# A nanobody interface on glucokinase regulatory protein

The target was a segment of glucokinase regulatory protein from Enterobacterales, possibly a single domain. The binder was a nanobody. Every structure and every binding effect reported here was computed; none was measured.

Target sequence: MYSNLRVDVQADNSHWAERQIAIVMAATDCTRSEAKAALASCHQHCRTAILMLLSGLDAWHARELLTKHHDHLRLALREAQRSAVTPAQ

Starting nanobody: EVQLQASGGGFVQPGGSLRLSCAASGSILNLKAVGWFRQAPGKEREFVSAISGEGGVGSYYADSVKGRFTISRDNSKNTVYLQMNSLRAEDTATYYCAPFGGLRLRRRYDYWGQGTQVTVSS

Folding the sequences together gives this model.
């Protein structure tokens, strides 16, 4: 009967980490490895990770922009996208 | 608008090394994280490594390349490098550099640039 307890403890830790990754992936349609890298660069702050992935800003500039807009991701993204790089065609 | 261009690919034997360059027009490297990505025929494009811009946090690697690849940047040349050591056949792919995020989130074959081919074979 001990296997359930051990699995439950691991699931709780894994659920938190996986939930953040899943949120970032769902918001940005990035790969798992990209989500992990972005979250690590911004101390597991999901909103900052999402902004950096959608805008291409690094973590520091994404955090500053998000703070400027009072953590309103949509407004921060709109400002970032006015300067976004467009692929040459 | 700023464009990133990858170069430096080539043919190399297993165990060999290559250094890729990602040159930017403009000052993109000051504000944005730059990533290296790769795509083999018939596979999804995958993340390889990223490096933060000025004032950002260091560098990040996919598990499959940790310990073998090193990303770096030279602000004076507005260039990001990917040093690839201990190359393996599974590293064979077209390598692209792009902002970490942004344009690459439009996953259809919208323009990623030409990339640079790396072929690791006996």
């Amino acid at each position: 009967m001990y296997s359930n307890l051990r699995v439950d403890v691991q699931a709780d830790n894994s659920h938190w980490a996986e939930r953040q990754i899943a949120i970032v992936m769902a918001a940005t349609d990035c790969t798992r490895s990209e989500a992990k890298a972005a979250l690590a660069s911004c101390h597991q702050h999901c909103r900052t990770a999402i902004l950096m992935l959608l805008s291409g800003l690094d973590a520091w500039h994404a955090r500053e922009l998000l703070t400027k807009h009072h953590d309103h991701l949509r407004l921060a993204l709109r400002e970032a996208q006015r300067s976004a790089v467009t692929p040459a065609q | 608008e700023v464009q990133l261009q990858a170069s430096g690919g080539g043919f190399v034997q297993p165990g060999g090394s290559l250094r890729l360059s990602c040159a930017a027009s403009g000052s993109i490297l000051n504000l944005k994280a730059v990533g290296w990505f790769r795509q083999a025929p018939g596979k999804e494009r995958e993340f390889v490594s990223a490096i933060s811009g000025e004032g950002g946090v260091g560098s990040y690697y996919a598990d499959s390349v940790k310990g073998r690849f090193t990303i770096s940047r030279d602000n004076s040349k507005n260039t990001v490098y990917l040093q690839m050591n201990s190359l393996r056949a599974e590293d064979t792919a077209t390598y692209y550099c792009a902002p970490f995020g942004g344009l690459r989130l439009r996953r259809r074959y919208d323009y990623w640039g030409q990339g640079t081919q790396v072929t690791v074979s006996s």

Residues are numbered sequentially along each chain. In the starting model, binder F47, Y60 and F100 lay against a target helix around E34, A37 and A40. CDR1 met the target near D58 and H61, and CDR3 ran along L53 and L54. Binder R104 and R107 formed salt bridges with target E34 and D29. Each variant was compared with the baseline, meaning the best design so far, and replaced it only if predicted to bind better.

## CDR3 along target L53

The first variant carried G102→V. G102, in CDR3, formed a backbone-to-backbone hydrogen bond with target L53 and had no side chain to offer. The mutation was predicted to worsen binding, and the baseline stood. The model gave no reliable placement for V102, so the contacts do not explain the result; valine's bulk close to the backbone may have crowded this tight spot.

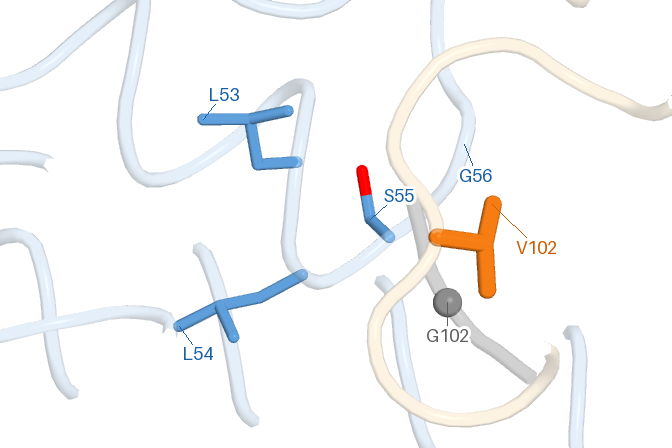
G102→V beside target L53, L54, S55 and G56, with the old side chain in gray, the new one in orange and the target's residues in blue. These views use one predicted model apiece and draw its polar contacts as dashes; the text follows the consensus of the predictions, so the two can differ.

Next came L103→R, one position along. L103 had no steady contact with the target in this model. The computed result was weaker binding to the target, and the mutation was dropped. R103 could not be placed with confidence either. One possible reason is that a long, charged side chain suited this position less well than an apolar one.

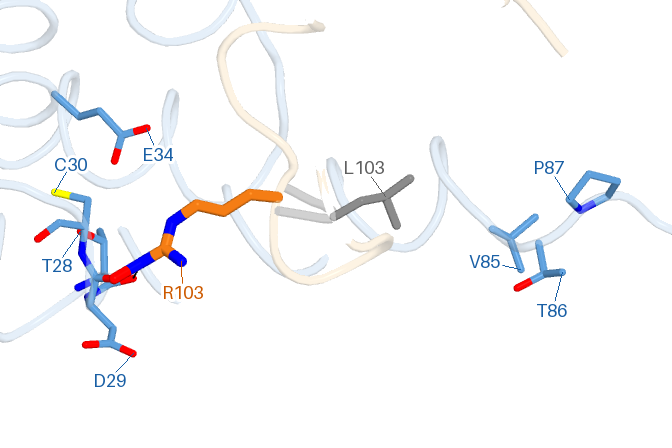
L103→R with target T28, D29, C30, E34, V85, T86 and P87.

## CDR1 at target D58 and H61

The mutation L31→R changed a CDR1 residue whose backbone was hydrogen-bonded to the backbone of target D58 and whose side chain rested on target H61. Affinity for the target was predicted to increase, and R31 entered the baseline. The pose shifted, yet the listed contacts stayed the same. The gain may reflect arginine's positive charge near the negative charge of D58.

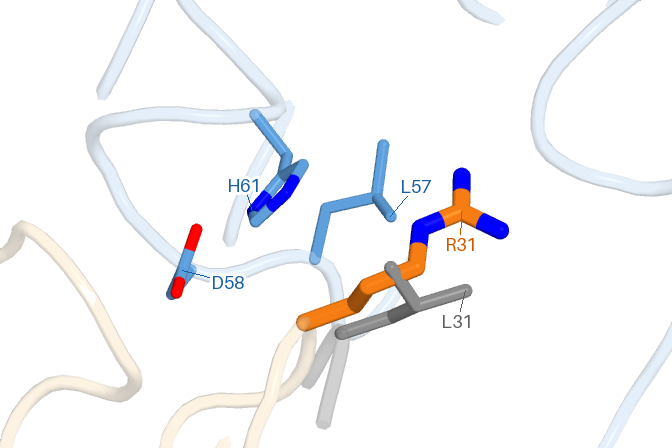
L31→R with target L57, D58 and H61.

## The aromatic anchor of CDR3

Two neighboring mutations were then combined, F100→W and G101→E. F100 was packed among target E34, A37, A38, M52 and L53, while G101 made only light contact with M52, L53 and G56. With both introduced, the predicted affinity of the binder fell sharply, and neither was kept. Neither new residue had a dependable position. Added bulk, and a negative charge where there had been no side chain, may have been hard to accommodate, but the pair cannot be separated.

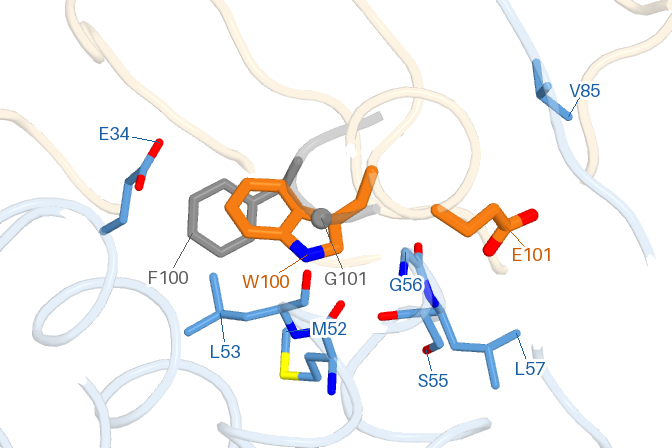
F100→W and G101→E, laid onto the earlier design's pose, with target E34, M52, L53, S55, G56, L57 and V85.

## CDR1 and its supporting residue

I28→T altered a CDR1 residue without steady target contact. Predicted affinity was compromised, and I28 was retained. T28 made no steady contact either, so the interface does not account for the loss. Threonine is smaller and more polar, which may have affected the loop itself.

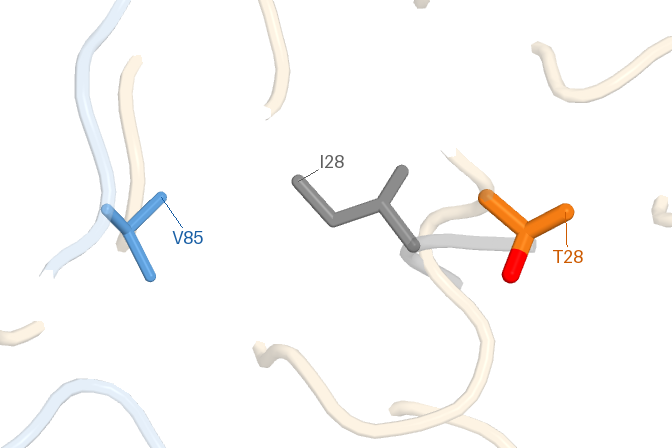
I28→T near target V85.

At position 31, R31→H was tried on the baseline arginine, which kept the backbone bond to target D58 and the contact with H61. With histidine in place, the target was predicted to be engaged less well than by the baseline, so R31 remained. H31 preserved both contacts and even added a hydrogen bond to H61, in a shifted pose. That bond apparently did not make up for losing arginine's fuller positive charge.

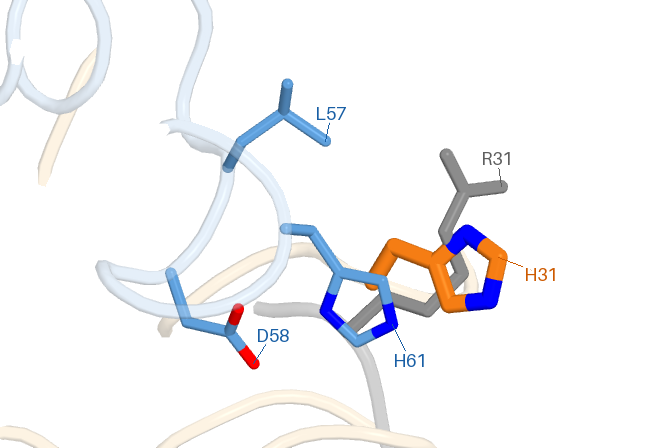
R31→H with target L57, D58 and H61.

Another variant joined I28→L to R31→L. I28 still lacked steady target contact, and R31 still met D58 and H61. Together the mutations were predicted to worsen binding greatly, and both were rejected. Neither leucine was placed reliably. Loss of the positive charge near D58 may have contributed, though the share due to I28→L is unknown.

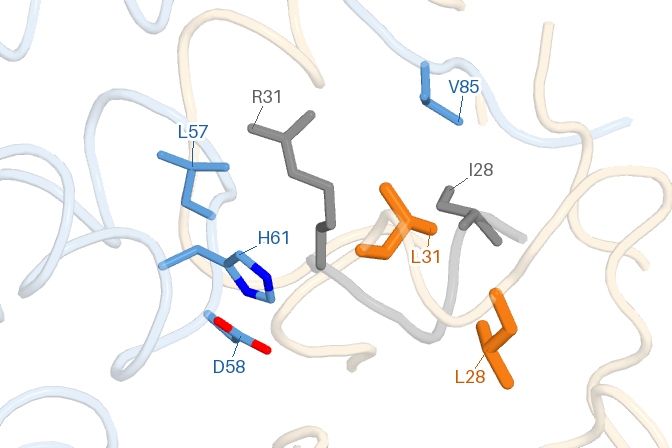
R31→L and I28→L, laid onto the earlier design's pose, with target L57, D58, H61 and V85.

## CDR3 revisited

G102→N was paired with Y111→R. G102 held its backbone bond to target L53; Y111, which had touched target P87 in the starting model, had no steady contact in the current baseline. The computation gave weaker binding, and the baseline was unchanged. N102 kept the bond to L53, R111 gained nothing steady, and the pose moved. These contacts do not explain the loss or show which mutation caused it.

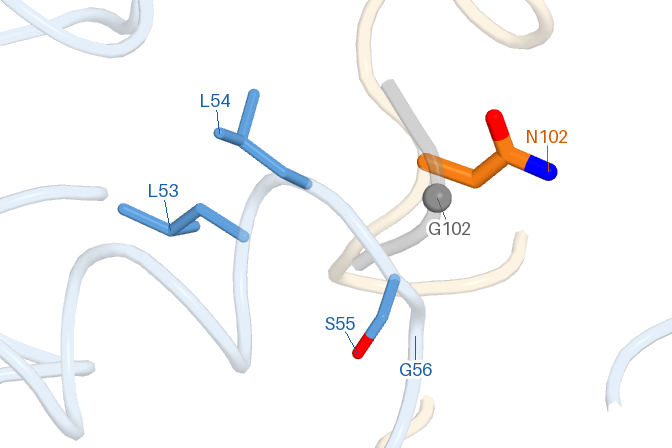
G102→N with target L53, L54, S55 and G56.

G102→V was then repeated, now with R31 in the baseline. G102 was still bonded through its backbone to target L53. Affinity was again predicted to decrease, and glycine stayed. V102 once more lacked a trustworthy position; crowding beside the backbone remains a plausible explanation.

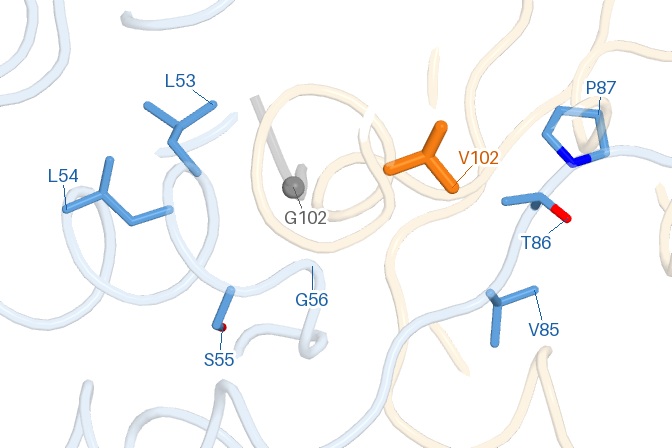
G102→V, laid onto the earlier design's pose, with target L53, L54, S55, G56, V85, T86 and P87.

## CDR1 and CDR3 changed together

The next variant combined K32→Y with G102→L. The K32 side chain was hydrogen-bonded to the backbone of target S55 and lay against G56; G102 had its usual bond to L53. With both introduced, predicted affinity rose, and both joined the baseline. Y32 kept the contact with G56 but lost the bond to S55. L102 kept the bond to L53 and added contact with S55. That extra apolar contact may have helped, but the two contributions were not isolated.

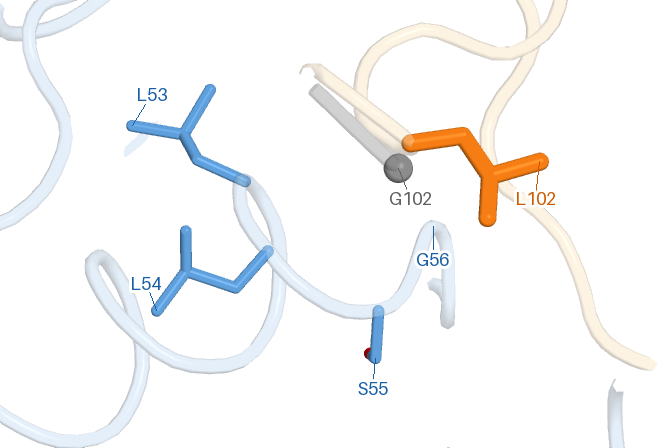
G102→L with target L53, L54, S55 and G56.

A33→L addressed a CDR1 residue whose backbone was bonded to that of target G56 and whose side chain touched D58. Predicted affinity was compromised, and A33 was kept. L33 showed the same contacts as alanine, so they offer no explanation; leucine's branched bulk may have fitted poorly.

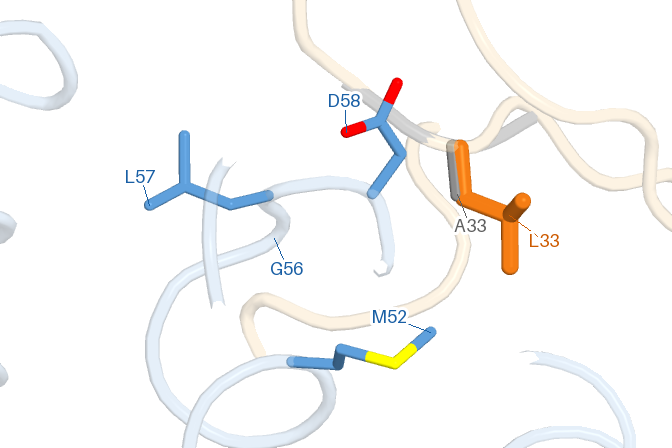
A33→L with target M52, G56, L57 and D58.

F100→W returned alongside L102→V. F100 was nestled against target E34, A37, A38 and L53, while L102 was bonded to L53 and touched S55. With this pair in place, the target was predicted to be engaged far less well than by the baseline, which therefore stood. W100 kept its predecessor's contacts and gained M52 and a hydrogen bond to E34. V102, however, lost all steady contact, and neighboring L103 lost its contact with T28 and both its contact with and backbone bond to L53. The weakened hold of CDR3 on L53 probably outweighed what tryptophan gained.

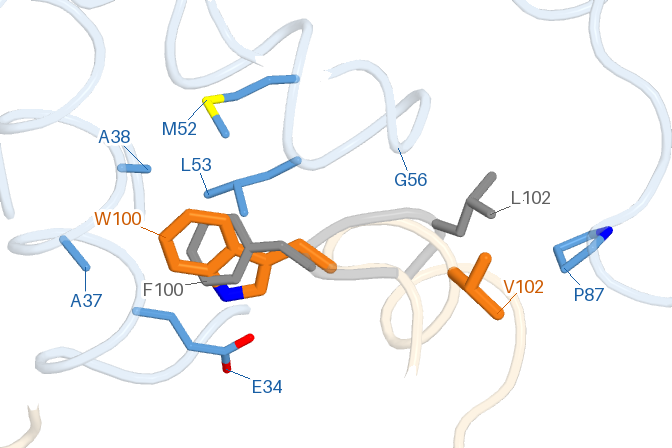
F100→W and L102→V with target E34, A37, A38, M52, L53, G56 and P87.

A33→M was tested with P99→V. A33 still bonded to target G56 and touched D58; P99, at the start of CDR3, had no steady contact. The pair was predicted to improve binding, and both mutations were carried forward. M33 kept the backbone bond and reached S41 and M52 as well as D58, while V99 touched G56. The wider apolar contact is a likely reason, shared between the two.

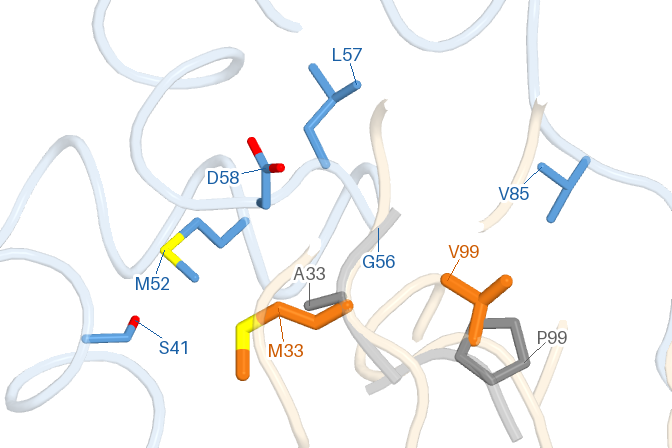
A33→M and P99→V with target S41, M52, G56, L57, D58 and V85.

## CDR2 and the D58 side

R31→N was combined with G56→Y in the binder's CDR2. R31 touched target L57 and H61 and held its backbone bond to D58; binder G56 had no steady contact. The computed binding was about the same as the baseline's, so neither mutation was adopted. N31 kept the bond to D58 and gained one to H61, but its packing was lost. Y56 reached target A59 and W60, while binder L102 lost its contact with target G56. Gains and losses may simply have balanced.

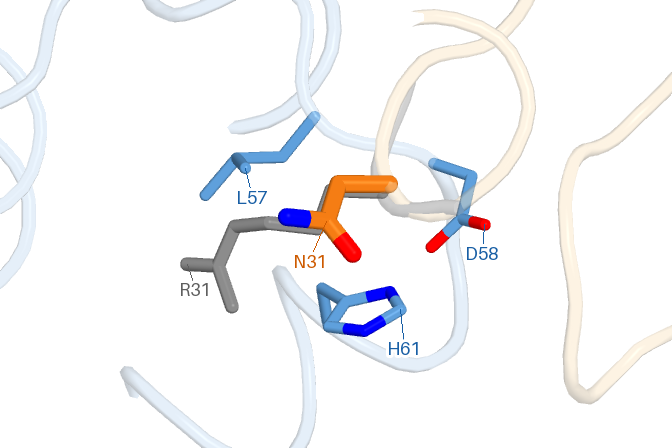
R31→N with target L57, D58 and H61.

G53→A and V57→G were both in CDR2. G53 grazed target D58, and V57 had no steady contact. Affinity was predicted to increase, and both mutations entered the baseline. A53 made firmer contact with D58, while G57 still touched nothing steadily. The small added methyl group may have helped, though the effect of V57→G was not isolated.

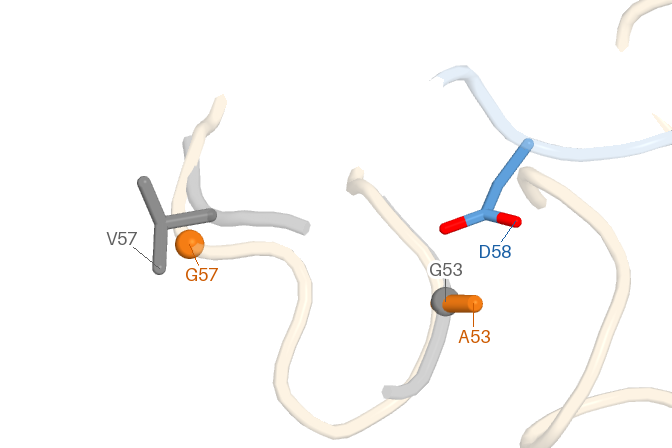
G53→A and V57→G with target D58.

## The glycine beside F100

G101→L replaced the CDR3 glycine that lightly touched target M52, L53 and G56. Predicted affinity fell by a large margin, and G101 was kept. L101 had no reliable placement. A side chain of this size probably did not fit where the loop ran so close to the target.

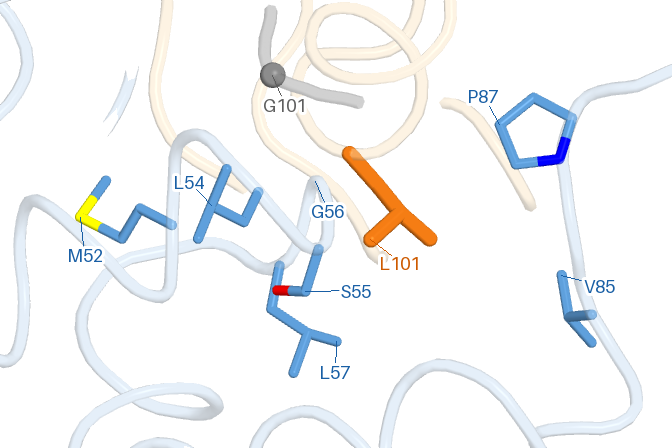
G101→L, laid onto the earlier design's pose, with target M52, L54, S55, G56, L57, V85 and P87.

## The final design

The best design overall was the baseline carrying L31→R, K32→Y, A33→M, G53→A, V57→G, P99→V and G102→L. It was predicted to bind far better than the starting nanobody, with moderate confidence in its modelled interface.

Final nanobody: EVQLQASGGGFVQPGGSLRLSCAASGSILNRYMVGWFRQAPGKEREFVSAISAEGGGGSYYADSVKGRFTISRDNSKNTVYLQMNSLRAEDTATYYCAVFGLLRLRRRYDYWGQGTQVTVSS

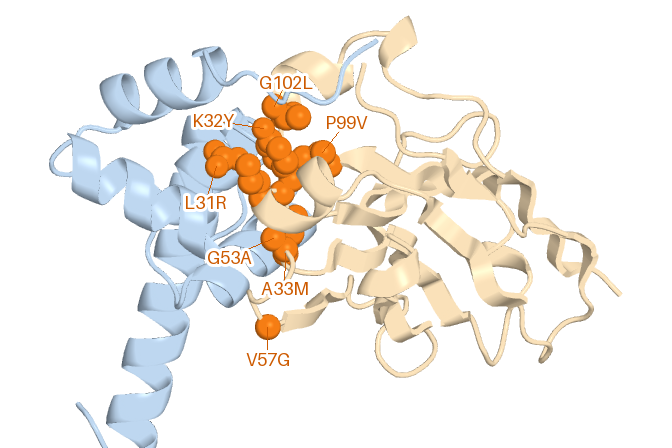
The whole final complex, with the target in pale blue, the binder in pale orange and the side chains that differ from the start as orange spheres.

## What this target wants from a binder

The predictions favor an apolar, partly aromatic surface against the target helix: F47, Y60 and F100 fill this role. Tryptophan at 100 appeared only in poor pairs, so its own effect is unresolved.

CDR3 should keep its backbone bonds to L53. Position 101 favors glycine; both larger residues tried there accompanied large predicted losses. Position 102 accepted leucine, alongside K32→Y, whereas valine did poorly each time. Position 103 favors leucine over arginine.

In CDR1, arginine at 31 is favored near D58 and H61, with asparagine a possible equal when paired with G56→Y. Isoleucine at 28 is worth keeping. Tyrosine at 32 and methionine at 33 are supported only within their pairs; leucine at 33 is best avoided. In CDR2, a small alanine at 53 suits D58, again with some doubt.

Finally, the modelled salt bridges from R106 to E34, R107 to D29 and D63 to K36 suggest keeping matching charges there, although none of these positions was tested.